The target was an SRPBCC family protein from a Candidatus Rokubacteria bacterium.

Target sequence: MPPLSHCVTAECAVPARRAYAFLADGLEVGRWALGSFAASKVGRNLFRGRSLFDGTDVLYRPVGDAARLIVDYHVGTKPQALAPRVMARVVPGEATGRDKGSCLVTLVAWRDASMSEARWERLVACHEVEIRLVQALLAEGKGP

Starting nanobody, numbered sequentially rather than by an antibody scheme: EVQLVESGGGLVQAGGSLRLSCVASGITIANDLMAWYRQPPGNERDWVATIFQESTLYADSVKGRFTVSRDNAKNTLYLQMNSLEPEDTATYYCWDYFKNIWGQGTLVTVSS

Backbone model:
């Protein structure tokens, strides 16, 4: 049976609050999300990125919950029809027996019912690259 | 001056192989997100492959036939193209994502 979701996790050498702030920043999303790179702000908490894969525009709204360290990404092509198909979750390092100055970052995607196997496999491979980009960009100290 | 220079293109028969090179000068590409794109005649640029660290990602049309790799000592990005098809005919470009630098391209023509 094909999986209905994909999760990928990396340990990041920054405090959880810093990783959350980076993931919740709509412009920073355009530095690591390959399906919506080179982001610009186009409305109140509304951003436009460009897909590296086909050059099309994608709209997204990062909906953050700082208390739970969760960012839901509402994604689509029209502002009124964005859907929460991707999530980032941050877990403080000390919550899992790791260093207090570190955290775990998980990217989650849920497979749309109409998504072809080829497109799903590309999304999965894309998240595997993106989690390493997030890890590397946070290590540079360029986050908020 | 900062440059990416592609080479290795040419005319090849269907089923053949080519290896493209992209040599960087004035910058180091070792830890950059690097990509190959191609532009078929009269068409827009299409994404082909991406490499970051040891992770790679391929367009569906080339998966299993093309391999992207990097030689950090030579500051060079490669694209190994096997089992070439006429629809692979295009000008191939390398791209450094973080620095937003493109090469000038190398033409690949695949004949039937």
């Amino acid at each position: 049976m094909p999986p209905l979701s994909h999760c990928v996790t990396a340990e990041c050498a920054v405090p959880a609050r810093r990783a959350y702030a980076f993931l919740a920043d709509g412009l920073e999303v355009g530095r690591w999300a390959l399906g919506s790179f080179a982001a610009s702000k186009v409305g109140r908490n509304l951003f436009r990125g460009r897909s590296l894969f086909d050059g099309t525009d994608v709209l997204y709204r990062p909906v953050g919950d700082a208390a739970r360290l969760i960012v839901d990404y509402h994604v689509g092509t029209k502002p009124q029809a964005l859907a929460p198909r991707v999530m980032a979750r941050v877990v403080p390092g000390e919550a899992t027996g790791r260093d207090k100055g570190s955290c775990l970052v998980t990217l989650v995607a849920w497979r749309d019912a109409s998504m072809s196997e080829a497109r799903w496999e590309r999304l999965v491979a894309c998240h595997e690259v993106e989690i390493r980009l997030v890890q590397a960009l946070l290590a540079e100290g360029k986050g908020p | 001056e900062v440059q990416l220079v592609e080479s290795g293109g040419g005319l090849v028969q269907a089923g053949g192989s080519l290896r493209l090179s992209c040599v960087a000068s004035g910058i180091t590409i070792a830890n950059d997100l690097m990509a190959w794109y191609r532009q078929p005649p009269g068409n827009e640029r299409d994404w082909v492959a991406t490499i970051f660290q040891e992770s790679t990602l391929y367009a569906d049309s080339v998966k299993g036939r093309f391999t992207v790799s990097r030689d950090n000592a030579k500051n060079t990005l490669y694209l190994q193209m096997n089992s070439l098809e006429p629809e692979d005919t295009a000008t191939y470009y390398c791209w450094d994502y973080f620095k937003n630098i493109w090469g000038q391209g190398t033409l690949v023509t695949v004949s039937s």

All structures and binding outcomes here were computed, and none was measured in an assay.

The first round paired F52P with Y97V, and predicted affinity fell sharply. In the binder's CDR2, Phe52 had rested against the target's helical residues Arg132, Leu133 and Ala136. In CDR3, Tyr97 had hydrogen-bonded to the backbone of target Gly30 and Arg31, and lain against Phe37. Neither proline nor valine offers an aromatic face or a side-chain hydrogen bond, and the variant could not be placed reliably.

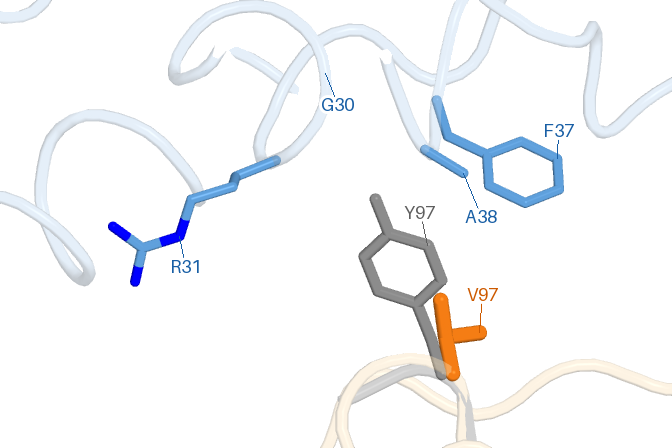
Y97V overlaid on the parent's pose, with the old side chain gray, the new one orange, and target Gly30, Arg31 and Phe37 blue. Each close-up shows one of several predicted models, with close polar atoms joined by dashes; a bond that most other predictions lack is treated as absent in the text.

With L57I and Y97N, the modelled interaction suffered badly. Leu57, in CDR2, had touched target Phe53, Ala125 and Cys126. Isoleucine keeps that hydrophobic character, whereas asparagine is much shorter than tyrosine and may not have reached the target backbone. No dependable pose emerged to check this.

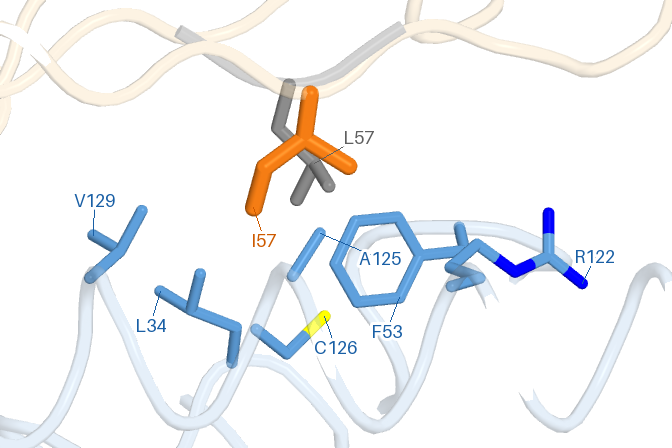
L57I beside target Phe53, Ala125 and Cys126.

L33Y with L57R was predicted to be highly unfavorable for binding. Leu33, in CDR1, had met the target's Leu133. Both mutations put larger, more polar groups at hydrophobic contacts, and burying arginine's charge could be especially costly, though the binding geometry was unresolved.

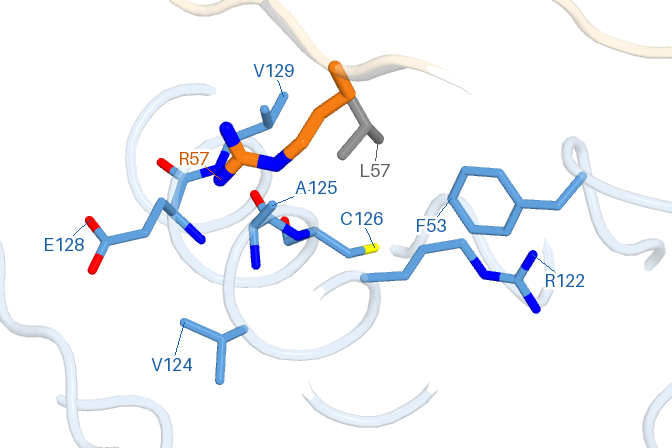
L57R overlaid on the parent's pose, near target Phe53, Ala125 and Cys126.

The affinity of the F52Y and Y97I variant was estimated to be far below that of the parent sequence. Position 52 kept its ring and added a hydroxyl, while position 97 again lost its hydrogen-bonding group. With no trustworthy complex, either could have been responsible.

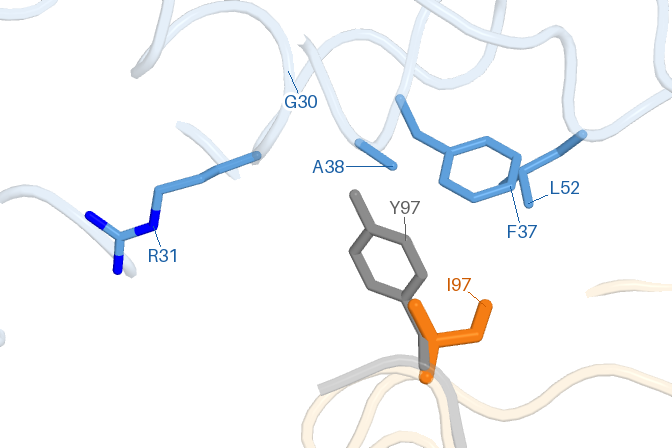
Y97I overlaid on the parent's pose, near target Gly30, Arg31 and Phe37.

Predicted binding after S55G and F98L was much weaker. Ser55 in CDR2 had touched target Val129, and Phe98 in CDR3 had touched Leu133. Both replacements were smaller and plausibly covered less of this helix, but the model settled on no clear arrangement.

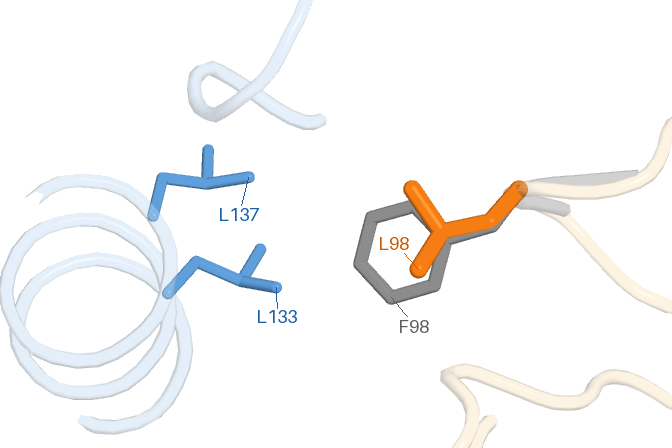
F98L overlaid on the parent's pose, near target Leu133 and Leu137.

L33P with L57I was a strongly affinity-reducing change in the model, and its pose was uncertain. Proline removes a backbone hydrogen-bond donor and restricts the chain, so it may have distorted the binder where Leu33 had met target Leu133.

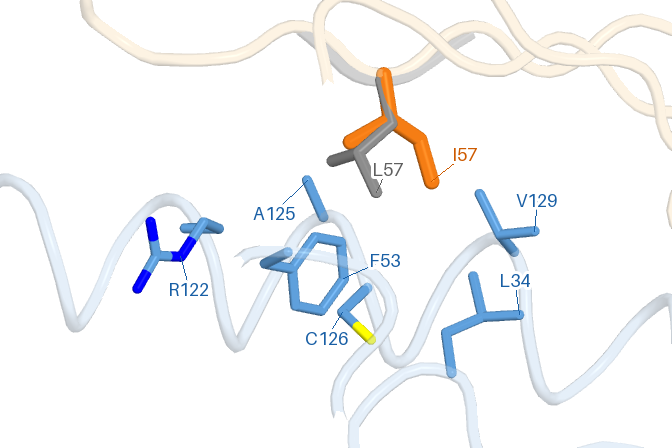
L57I overlaid on the parent's pose, near target Phe53, Ala125 and Cys126.

After L33T and L57F, computed affinity dropped steeply, again without a credible pose. Threonine may have been too short to reach target Leu133, or phenylalanine too bulky for the space beside Ala125 and Cys126.

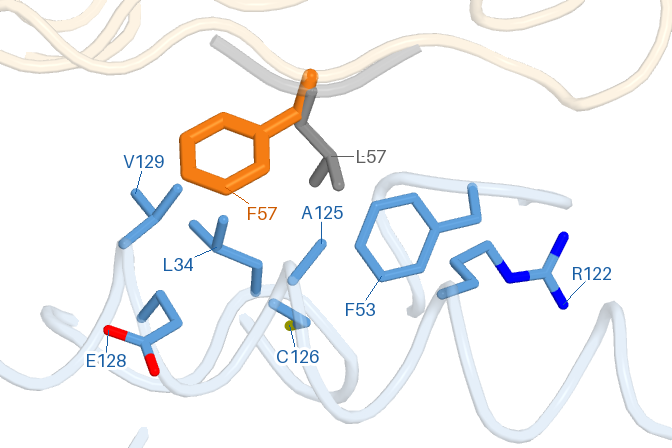
L57F overlaid on the parent's pose, near target Phe53, Ala125 and Cys126.

The predicted interaction benefited greatly from S55M and L57I, and this variant became the parent sequence. Where serine had touched only target Val129, the longer Met55 lay along Glu128, Val129 and Arg132. Ile57 kept Ala125 and Cys126 and exchanged Phe53 for Val129. The binder's Tyr97 also gained packing against Arg31, and its Phe98 against Leu137. Fuller hydrophobic coverage of the helix probably helped. L57I had already appeared in two poor variants, a reminder that a pair's outcome cannot be assigned to each member.

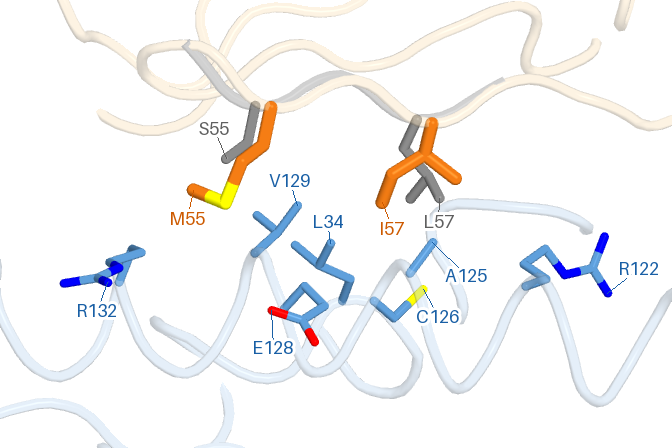
L57I and S55M against target Ala125, Cys126, Glu128, Val129 and Arg132.

F52L with F98Y was computed to be very unfavorable for binding. Phe52 had been covering target Val129, Arg132 and Leu133, and Phe98 had covered Leu133 and Leu137. Losing the first ring or adding a hydroxyl to the second might have disturbed this packing, but the pose was too uncertain to tell.

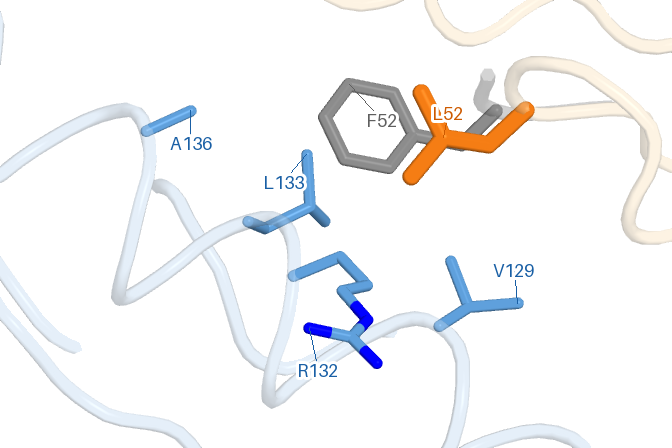
F52L near target Val129, Arg132 and Leu133.

The M55L and Y58M variant had a higher estimated affinity than the parent sequence and replaced it. Leu55 met the same target residues as methionine, Glu128, Val129 and Arg132, while CDR2 position 58 made no lasting contact before or after. The binder's Gln53 gained packing against Arg132. The less flexible leucine may have been easier to hold in place, but the contacts did not clearly explain the gain.

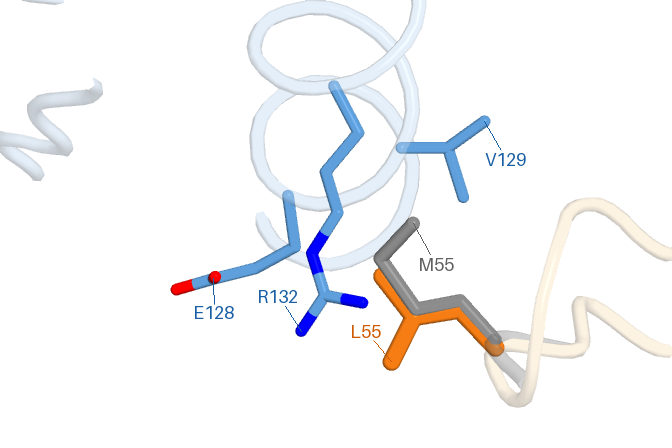
M55L against target Glu128, Val129 and Arg132.

Modelled binding after L55Y and F98W was weaker. Tyr55 hydrogen-bonded to target Arg132 but gave up Glu128 and Val129. Trp98 kept Leu133 and Leu137 and added a hydrogen bond to the Arg31 backbone. Meanwhile, the binder's Gln53 lost its hydrogen bond and packing with Arg132, and its Phe52 traded Val129 for Ala136. The new hydrogen bonds apparently did not repay those losses.

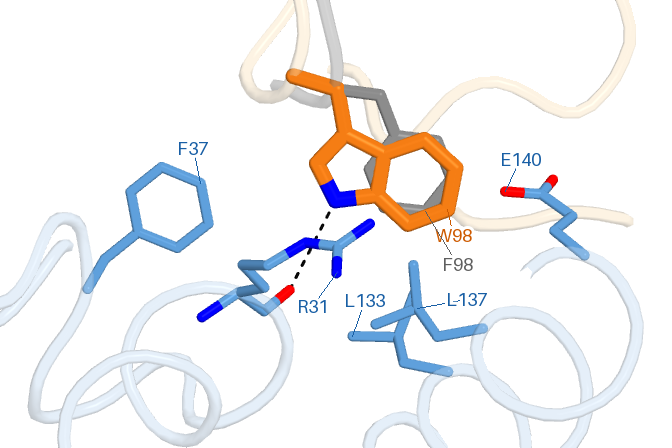
F98W near target Arg31, Leu133 and Leu137.

L33F with F98Y was roughly affinity-neutral in the prediction, so the parent sequence stayed. Phe33 retained target Leu133 and also reached Leu34, Phe37 and Leu52. Tyr98 kept its predecessor's packing and hydrogen-bonded to the Arg31 backbone. The extra contacts brought no net gain, but tolerance of Tyr98 here cast suspicion on F52L in its earlier pairing.

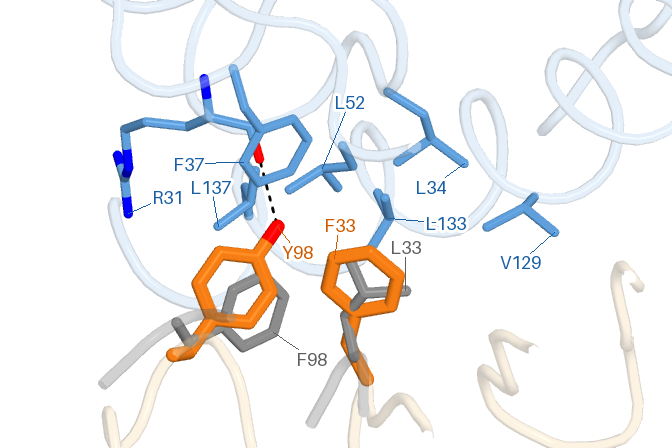
F98Y and L33F among target Arg31, Leu34, Phe37, Leu52, Leu133 and Leu137.

Expected affinity after F52L and F98N was greatly reduced. The binder's Leu52 still touched target Val129, Arg132 and Leu133, but the small, polar Asn98 made no sustained contact. Binder Trp47 lost Arg122 and Gln53 lost its packing on Arg132, although Tyr97 regained a hydrogen bond to the Arg31 backbone. Uncovering target Leu133 and Leu137 probably contributed, as may the smaller side chain at 52.

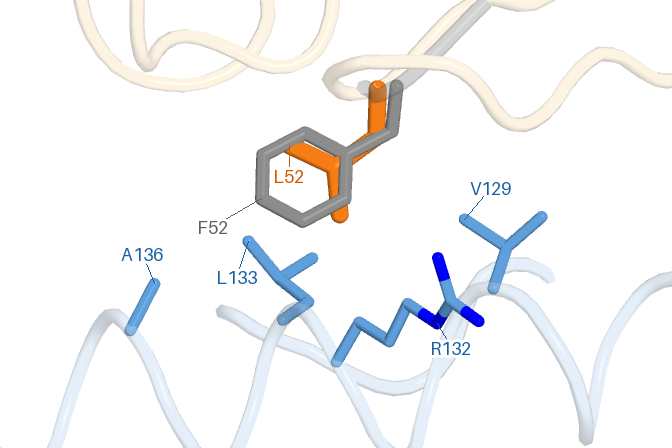
F52L beside target Val129, Arg132 and Leu133.

The computed interaction benefited from T50L and Y97R, which were carried forward. In CDR2, Thr50 had made no stable contact, whereas Leu50 reached target Phe53. Tyr97 had by then only packed against target Phe37. Arg97 kept that contact, lay against Arg31 and hydrogen-bonded to the backbone of Gly30 and Arg31. Arginine's long chain and terminal donors seem suited to reaching backbone carbonyls, though either mutation could have supplied the gain.

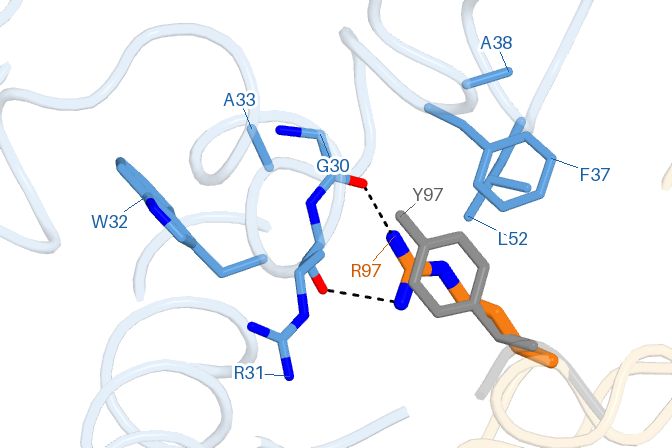
Y97R near target Gly30, Arg31 and Phe37.

L33E with W95I was predicted to be deeply unfavorable. Glu33 still touched target Leu133, putting a charge against a hydrocarbon side chain. In CDR3, Trp95 had covered target Phe37 and Leu52, and isoleucine held neither. The binder's Tyr37 and Arg97 lost their hydrogen bonds to the backbone of Leu52 and Gly30, respectively, and its Leu50 shifted from Phe53 to Leu34. This side of the interface appeared to have loosened.

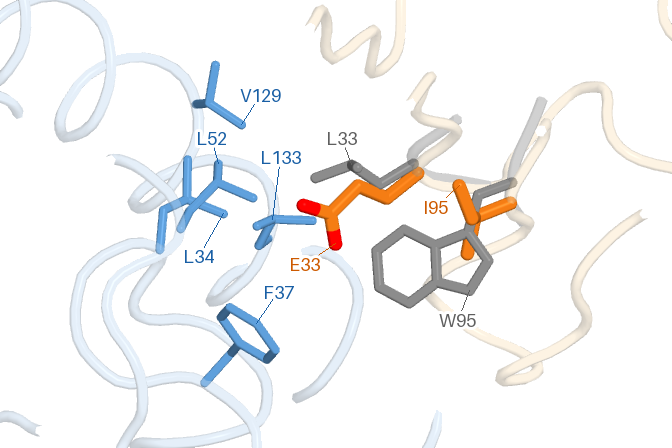
L33E and W95I near target Phe37, Leu52 and Leu133.

The F52H and L55Y variant's affinity was estimated to be much lower than that of the parent sequence. Both new side chains touched the same target residues as before, and binder Leu50 gained Val129, but binder Gln53 lost its hydrogen bond to Arg132, as in the other Tyr55 variant. The contacts explained little of so large a drop; histidine may have been too polar beside target Val129 and Leu133.

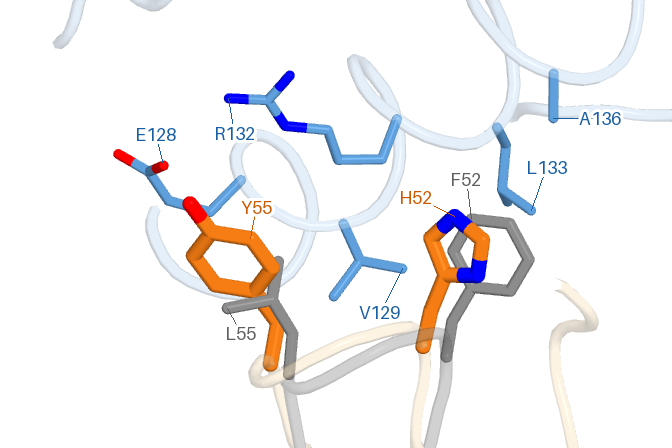
F52H and L55Y against target Glu128, Val129, Arg132 and Leu133.

The best design carried T50L, S55L, L57I, Y58M and Y97R. It had a confidently modelled interface and was predicted to bind far better than the starting nanobody.

Final sequence: EVQLVESGGGLVQAGGSLRLSCVASGITIANDLMAWYRQPPGNERDWVALIFQELTIMADSVKGRFTVSRDNAKNTLYLQMNSLEPEDTATYYCWDRFKNIWGQGTLVTVSS

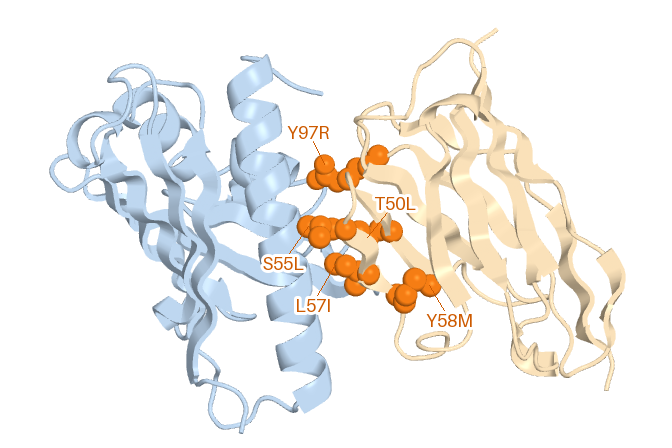
The final complex, with the target pale blue, the binder pale orange and the mutated side chains as orange spheres.

The predictions favored hydrophobic coverage of the target helix from Ala125 to Leu133: phenylalanine at binder position 52, leucine at 55, isoleucine at 57, leucine or phenylalanine at 33, and an aromatic ring at 98. Over the target loops bearing Phe37, Leu52 and Phe53, they favored the binder's large nonpolar Trp47, Leu50 and Trp95. Polar groups fitted where they had partners, with binder Arg97 bonding to the Gly30 and Arg31 backbone, Tyr37 to the Leu52 backbone and Gln53 to Arg132, and Asp60 forming a salt bridge with Arg122.

The predictions argued against replacing Phe52, shrinking positions 95, 97 or 98, placing tyrosine at 55, or putting proline or charge at the hydrophobic contacts. Because every round changed two residues, these preferences remained inferences from pairs.